How does a small protein hold a surface that is greasy in one place and charged in the next? The target is an RNA methyltransferase from Thermodesulfobacteriota. Its site offers nonpolar A27, I28, L60, V64 and F76, but among them stand acidic E56, basic R63 and R75, and the polar rings of H67 and W68. A binder has to cover the first group without leaving the second unanswered.

The target's sequence: MTKRAEIYLALVHYPVLNRQGDKICSAITNLDIHDIARTCTTFGVEGFFIVTPSQEQKALAQRVMKHWLTGAGGRFNPDRKRAFEQVTIVDSVAEAIELIGHPRDQIGMFATSARKIDECISWERFEKIVYKPEFECILLLFGTASGLHEECLHECDGVICPIYGPTDYNHLSVRSAVAITLDRITGIRRQ

The binder is a 64-residue minibinder, and two of its helices face this site. In helix 1, F17 sits among I28, T29, N30, I33, L60 and V64, while R6 pairs with E56. In helix 2, F41 covers H67, A72, G73 and F76, F48 lies against L60, R63 and V64, and E40 and D37 both pair with R75.

The starting binder: DEELERLEAMMESLSSFILDMLRDLANNPNIDPDSEDFKEFIKDIDEFAEELREALREYIRARQ

Predicted structure:
Amino acid sequence: MTKRAEIYLALVHYPVLNRQGDKICSAITNLDIHDIARTCTTFGVEGFFIVTPSQEQKALAQRVMKHWLTGAGGRFNPDRKRAFEQVTIVDSVAEAIELIGHPRDQIGMFATSARKIDECISWERFEKIVYKPEFECILLLFGTASGLHEECLHECDGVICPIYGPTDYNHLSVRSAVAITLDRITGIRRQ
Amino acid sequence: DEELERLEAMMESLSSFILDMLRDLANNPNIDPDSEDFKEFIKDIDEFAEELREALREYIRARQ
Repeated sequence: MTKRAEIYLALVHYPVLNRQGDKICSAITNLDIHDIARTCTTFGVEGFFIVTPSQEQKALAQRVMKHWLTGAGGRFNPDRKRAFEQVTIVDSVAEAIELIGHPRDQIGMFATSARKIDECISWERFEKIVYKPEFECILLLFGTASGLHEECLHECDGVICPIYGPTDYNHLSVRSAVAITLDRITGIRRQ
Repeated sequence: DEELERLEAMMESLSSFILDMLRDLANNPNIDPDSEDFKEFIKDIDEFAEELREALREYIRARQ
């Protein structure tokens, strides 16, 4: 088995874009937390960060996590408890990087985008980055709402090319984009 | 404006969490409604519902 870089995932709520192109802080929703946490658990992601500077949103999400991790919710539903155990809510991507604990130059930071970007990293090349590691770990950034603001993309070591199907329809939900990405780089295949 | 966007985000989050808790409770065949665990579960839902009501009140006031 070929060694691979450790994989961390960040779901970014700020700064992201609304449909009008404005910079916003999006709402944390249970569907995004739970579905992405289950996907991360399935594919062996080392940690899942939810990024928001909103202390109000952070406090609300932490109370939801308490319900499932240590409260009656977790006692009634152990599967949800397990999925939530790898979730950490942070104020910023910088805090996520600090918690990972590797030197910054050993953390490859890569974003996904539905928007066409002229110099994006192909999926073939990205797989090589994961499996021929120059980084100890990779932090994948996914944007909520209409996607990551340009300032997030600018801070990354690269942007992965969009997930294309055979049609020109290009509006995957973030939960689907996460699942497809993780399957492409960590999935077990018969070959 | 920023205040309306903040309140809309709060209402969206609270609604999402309440709905999920209700669905989880409805799908669990082994719930004893007289248990202390059930009372705790309902208390958590009640607290989120109170916050949703307050966020809605603030939203209506702010958009005036």

All structures and rankings here are computed by a prediction model, and no experiment has confirmed them. Each mutant is compared with the parent sequence, the best design so far, and takes its place only if it ranks better.

## F38L/E40S/E47D

What happens when three helix 2 residues shrink together, with F38L, E40S and E47D? The mutant ranks worse, and the parent sequence stays. E40 bonds to the backbone of the target's A72 and forms a salt bridge with R75; S40 does neither and only grazes A72. Residues 38 and 47 have little contact to lose. The likeliest reason is that R75 loses a negative partner, though the three replacements are not separated.

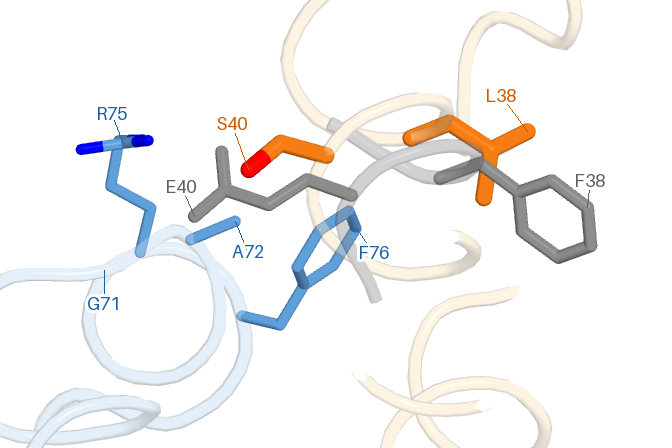
E40S and F38L up close, with old side chains in gray, new ones in orange and the target's G71, A72, R75 and F76 in blue. The close-ups each come from a single predicted structure, whose polar contacts are dashed; the discussion ignores those that don't recur across predictions.

## M21Q

M21 in helix 1 rests against the target's H67. Would a polar side chain, M21Q, suit that ring better? This mutant is expected to be a weaker binder, so M21 remains. Q21 does gain a hydrogen bond to H67 and still touches it. Yet the binder's F17 loses I28, T29 and L60, finding only H67 in exchange. Presumably one polar bond does not repay that lost nonpolar contact.

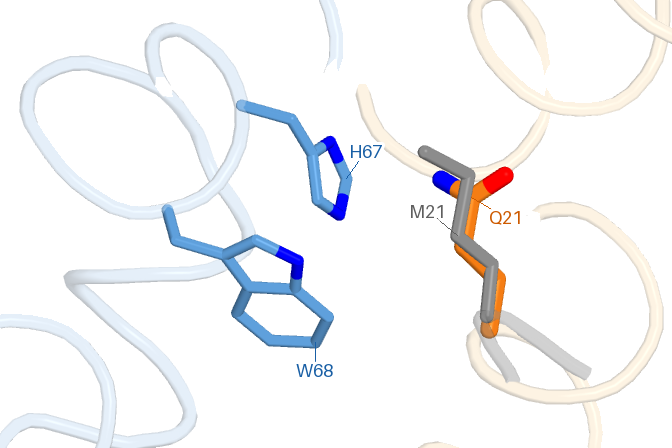
M21Q beside the target's H67 and W68.

## I31M/F41W

Can larger side chains do more around F76? I31M changes the loop and F41W changes helix 2. Together they are predicted to improve binding, and both carry forward. M31 keeps the contact with F76 that I31 had. W41 holds on to H67, A72, G73 and F76, reaches W68 as well, and adds a hydrogen bond to H67. A broader aromatic ring with a polar N–H plausibly suits this mixed patch, but the pair is tested only as a pair.

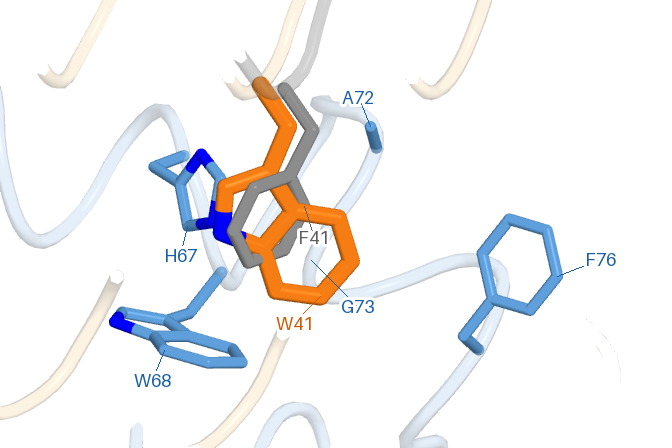
F41W among the target's H67, W68, A72, G73 and F76.

## E5L/S16V/E40I

Does the site welcome more grease, in the form of E5L, S16V and E40I? The mutant ranks far worse, and the parent sequence is kept. In the parent, S16 touches T29 and bonds to the backbone of N30, while E40 serves A72 and R75. The model cannot place the mutant with confidence, so there are no new contacts to read. What is clear is that V16 and I40 have side chains that cannot form hydrogen bonds or salt bridges; which replacement matters most stays unknown.

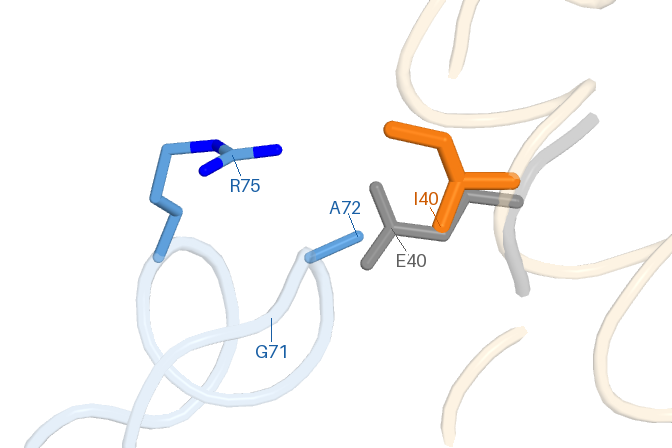
E40I near the target's G71, A72 and R75.

## M21Q beside W41

The parent sequence now has W41 and M31. Does M21Q fare differently in this company? It is expected to hurt, and by a large margin, so M21 stays again. M21 touches H67 in the parent, but the mutant has no reliably predicted position on the target. The contacts therefore cannot say why the loss is larger than before.

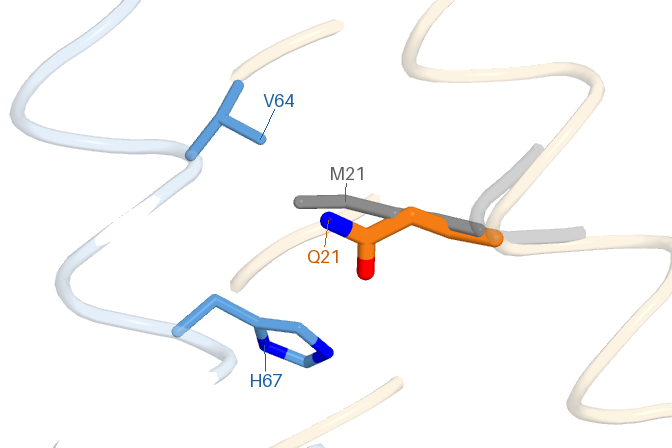
M21Q, with the target's V64 and H67.

## F48L

F48 in helix 2 lies over the target's L60, R63 and V64. What does a smaller nonpolar side chain do there, with F48L? The mutant ranks better, and L48 joins the parent sequence. Oddly, L48 itself touches only V64. Elsewhere, R6 gains contact with E56 and M21 gains contact with V64. Perhaps the smaller side chain relieves crowding, but the contacts at position 48 alone would not foretell this gain.

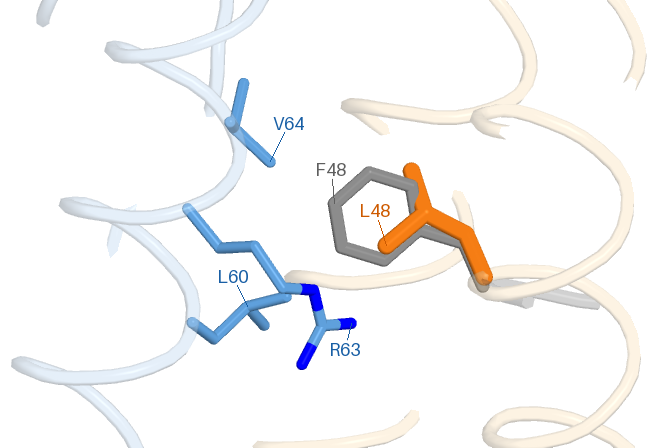
F48L against the target's L60, R63 and V64.

## A9L/L14F/W41Y

How much depends on the exact size of these side chains? A9L, L14F and W41Y test three at once. Affinity is expected to stay about the same, so the parent sequence is retained. L9 spreads from A27 to C25 and S26, and F14 keeps L60. Y41 still covers H67, A72 and G73 but gives up W68, F76 and the bond to H67. Gains at one end may offset losses at the other, though the mutant cannot show that.

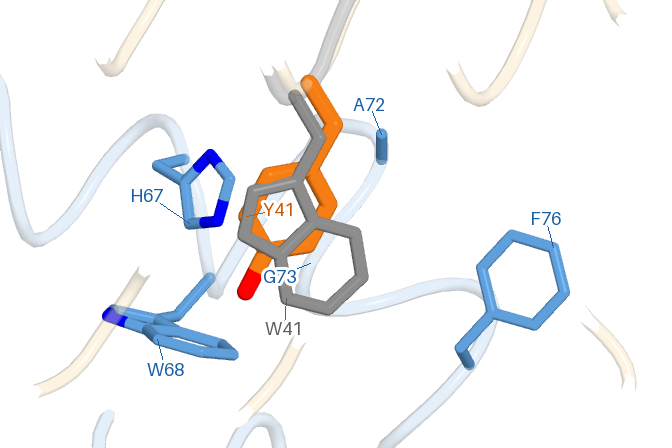
W41Y among the target's H67, W68, A72, G73 and F76.

## E51D

E51, in helix 2, forms a salt bridge with the target's R63. Does it matter if the acid is one carbon shorter, as in E51D? Hardly: the mutant ranks level with the parent sequence, which is not changed. D51 makes the same salt bridge. The negative charge appears to count for more here than the length of the side chain.

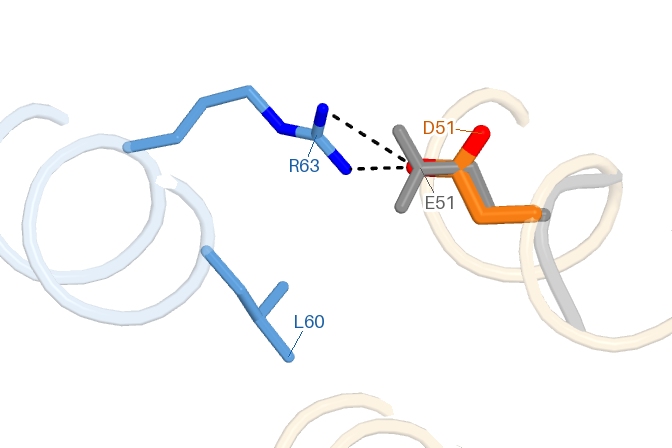
E51D facing the target's L60 and R63.

## E12I/E51D

Now E51D returns with E12I, which places a branched nonpolar side chain near the target's A27 and T29. Is that a better match? The mutant is predicted to impair binding, and neither replacement is kept. Since E51D alone makes no real difference to this same parent, suspicion falls on E12I. I12 still touches A27 but loses T29, a modest change that does not fully explain the drop.

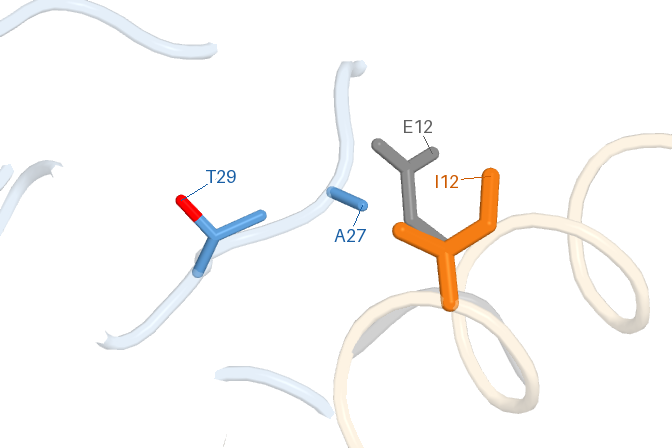
E12I near the target's A27 and T29.

## L4I/M21E

If glutamine is a poor guest at position 21, what about a charged side chain? M21E tries it, accompanied by L4I. The mutant is expected to be a far weaker binder, and M21 and L4 stay. Residue 4 touches nothing on the target before or after. M21 touches V64 and H67, whereas E21 keeps only H67. A full negative charge is probably a poor neighbor for nonpolar V64.

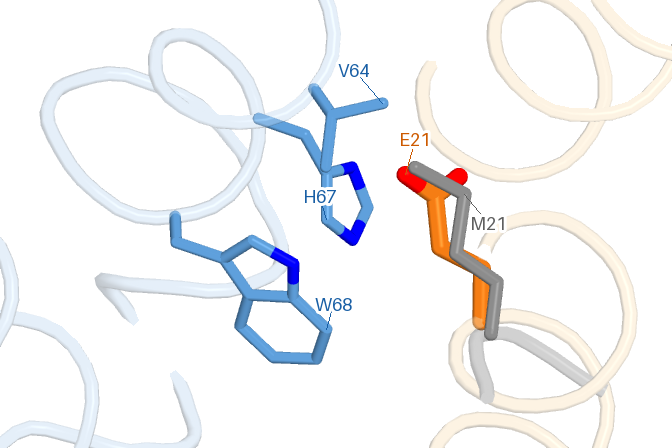
M21E beside the target's V64, H67 and W68.

## E51M

Shortening the acid at position 51 is one thing; what if the charge goes altogether, with E51M? The mutant ranks worse, and E51 is retained. M51 cannot pair with the target's R63 and merely skims L60. The binder's D44 and E47 both form salt bridges with R63 instead, yet the ranking still falls. An acid at position 51 itself seems to be worth having.

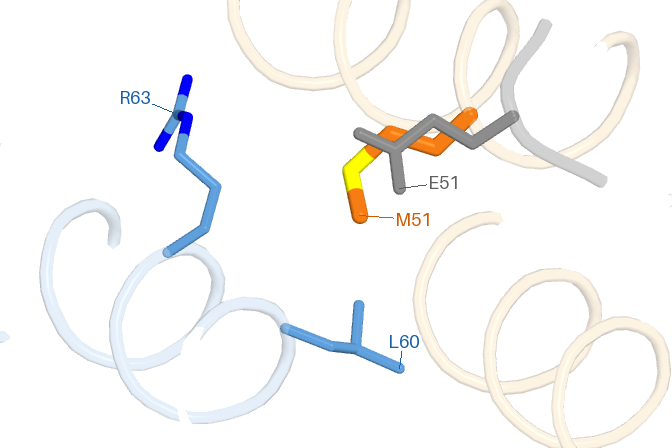
E51M facing the target's L60 and R63.

## S15T/D20G/M21Q

Can glutamine at position 21 work if its neighbors change too? This mutant joins M21Q to S15T and D20G. It is expected to enhance affinity, and all three replacements carry forward. The contacts hardly predict this. G20 gives up a hydrogen bond to N30 and a salt bridge with R80, Q21 keeps H67 but loses V64, and T15 touches nothing. The gain belongs to the set, and its cause stays open.

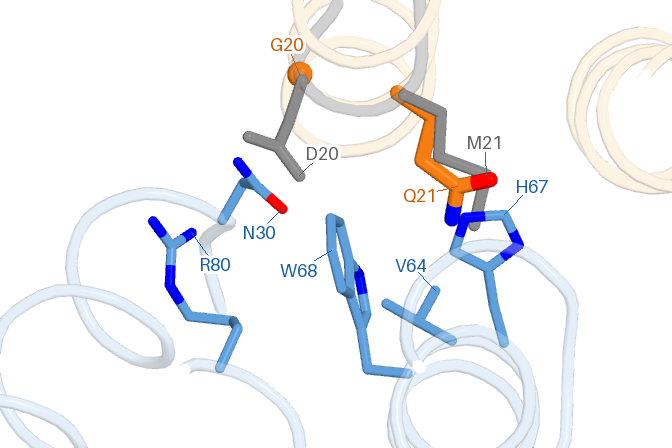
M21Q and D20G with the target's N30, V64, H67, W68 and R80.

## E12I/D24G/E51D

In this parent sequence, E12 touches A27 and D24 lies against W68. What do E12I, D24G and E51D do together? They are expected to reduce affinity, so none is kept. I12 still meets A27, and D51 still pairs with R63. G24, with no side chain to offer, nearly loses W68, which may be part of the cost. But E12I is here too, and it also sits in the earlier mutant that ranks worse.

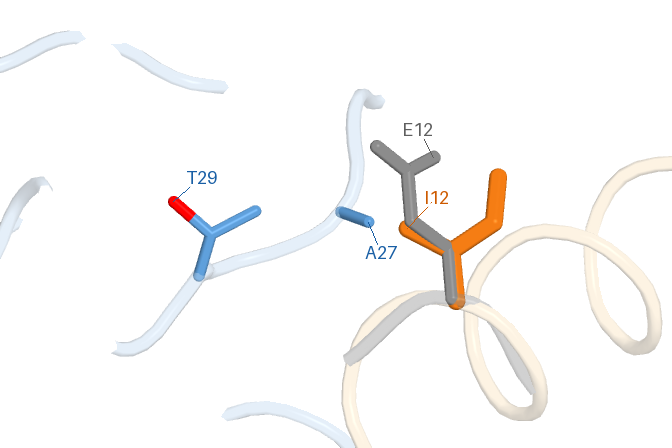
E12I near the target's A27 and T29.

## L22T/E51D/A55V

Can replacements that mostly face away from the target matter? L22T and A55V touch nothing on it, and E51D joins them. The mutant ranks better, and all three enter the parent sequence. D51 keeps the salt bridge with R63, and no contact at the other two positions appears or disappears. The interface therefore offers no explanation, and the gain cannot be assigned to any one of the three.

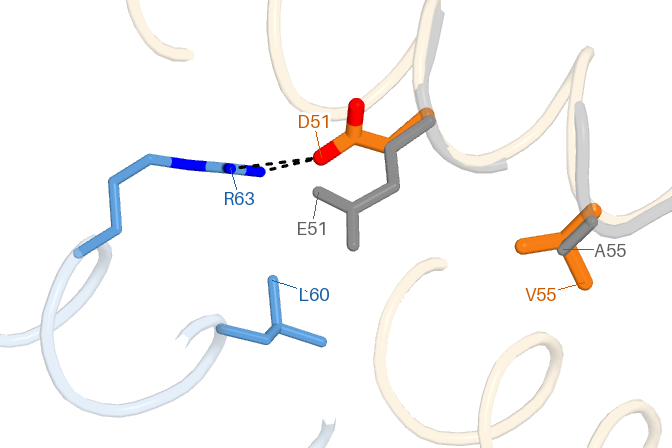
E51D and A55V, with the target's L60 and R63.

## S13D

S13 is small and polar, bonding to the backbone of the target's I28 and to Q57. Is a larger, charged side chain, S13D, an improvement? It is predicted to impair binding severely, and S13 stays. D13 keeps the bond to I28's backbone and touches A27, I28, Q57 and L60, but the hydrogen bond to Q57 is gone. More contact is evidently not enough; losing that bond is a plausible part of the cost.

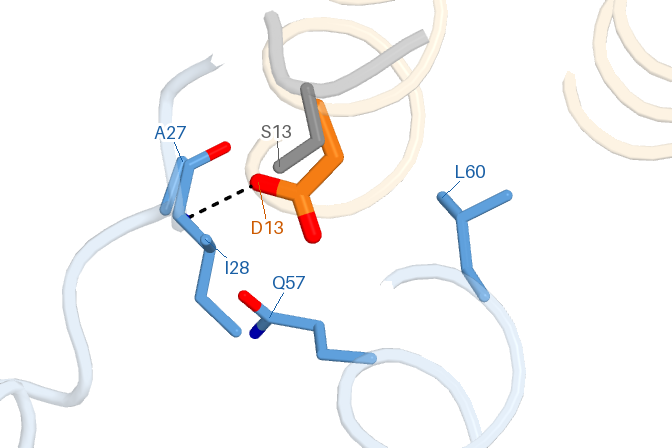
S13D among the target's A27, I28, Q57 and L60.

## R23Q

R23 sits in helix 1, away from the target. Does removing its charge, with R23Q, change anything? The mutant ranks about the same, and R23 remains. Neither side chain makes a steady contact. W41 loses its hydrogen bond to H67, yet the ranking barely moves, so that single bond may not carry much weight.

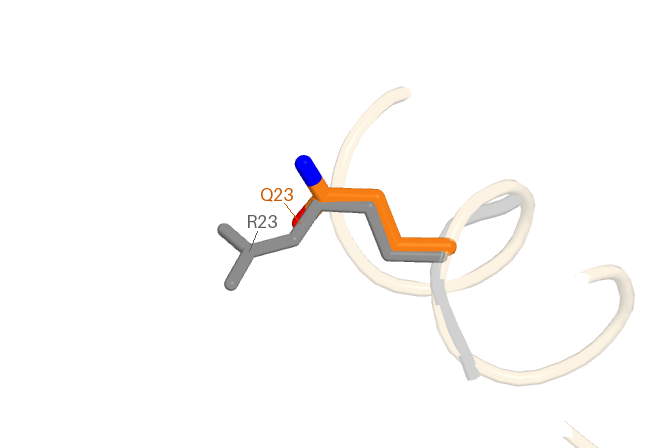
R23Q, with no target residue close enough to be drawn.

## A9G/S16T/E40R

What if the charge facing R75 is reversed? E40R does so, while A9G trims one side chain and S16T enlarges another. This mutant is expected to be a weaker binder, and the parent sequence holds. T16 keeps both T29 and the bond to N30's backbone. G9 loses A27, although its own backbone still bonds to Q57. R40 brings one positive charge near another, and repulsion is a likely contributor, though A9G may share the blame.

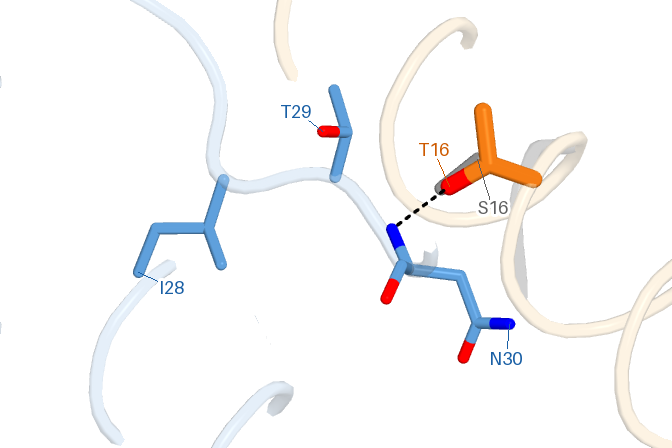
S16T with the target's I28, T29 and N30.

## M10H/S13M/M31I

Could position 13 prefer a long nonpolar side chain to a charged one? S13M comes with M10H and M31I. The mutant ranks far worse, and nothing is carried forward. M13 reaches I28, Q57, L60 and A61 but makes neither of serine's hydrogen bonds. H10 keeps E56 and loses Q57, while I31 still touches F76. The lost bonds at 13 are again a reasonable suspect, as with S13D, but here three replacements act together.

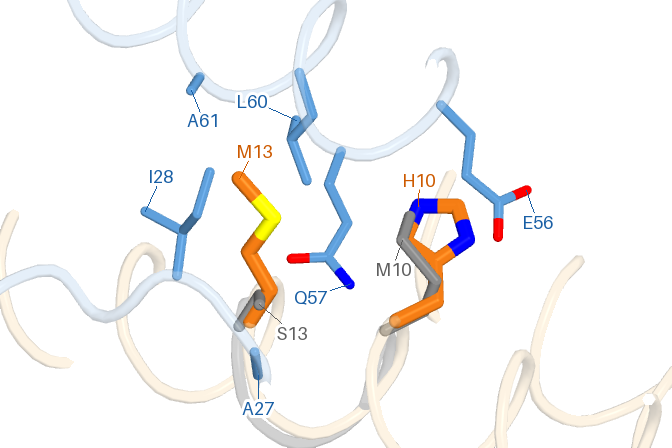
S13M and M10H with the target's A27, I28, E56, Q57, L60 and A61.

## What this target wants from a binder

The best design is the parent sequence left standing, which carries S15T, D20G, M21Q, L22T, I31M, F41W, F48L, E51D and A55V. It is predicted to bind far better than the starting binder.

The final binder: DEELERLEAMMESLTSFILGQTRDLANNPNMDPDSEDFKEWIKDIDELAEDLREVLREYIRARQ

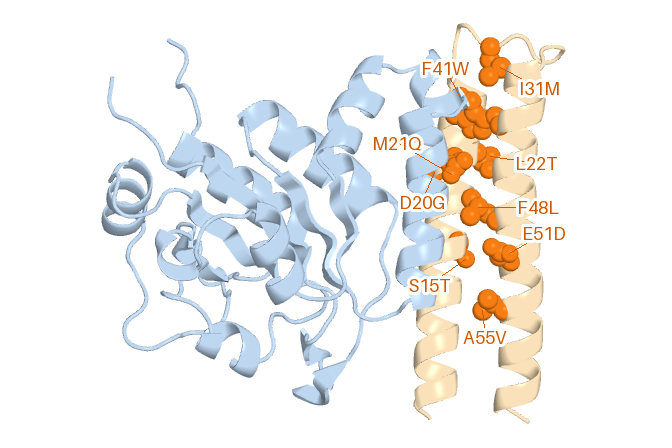
The whole final complex, with the target in pale blue, the binder in pale orange and the side chains that differ from the start as orange spheres.

So what do the predictions favor? At position 13, they favor a small polar side chain that bonds to both I28's backbone and Q57. Aspartate alone ranks far worse, and so does the set containing methionine. At position 51, they favor an acid for R63: glutamate and aspartate rank alike when only that residue changes, while methionine ranks worse.

Position 40 also appears to want an acid, to answer R75 and the backbone of A72. Serine, isoleucine and arginine all appear in mutants that rank worse, though never alone. Position 12 seems to prefer glutamate to isoleucine, for reasons the contacts leave unclear.

Among the nonpolar contacts, position 48 favors leucine over phenylalanine, a result from a single replacement. Position 41 suits a large aromatic side chain over H67, A72 and G73. Tryptophan arrives with I31M in a better mutant, and tyrosine ranks level in a mixed set. F17, at the center of the nonpolar patch, and R6, opposite E56, are never replaced, so their importance is inferred from contacts alone.

Position 21 is the most dependent on its surroundings. Glutamine ranks worse alone in two parents, yet belongs to a better mutant alongside S15T and D20G. Glutamate, tested with L4I, ranks far worse.

What is best avoided, then, is a positive charge facing R75, a side chain at position 51 that cannot pair with R63, and extra bulk at position 13 bought with its hydrogen bonds. A longer list of contacts is no guarantee either: some mutants gain contacts and rank worse, while others lose them and rank better.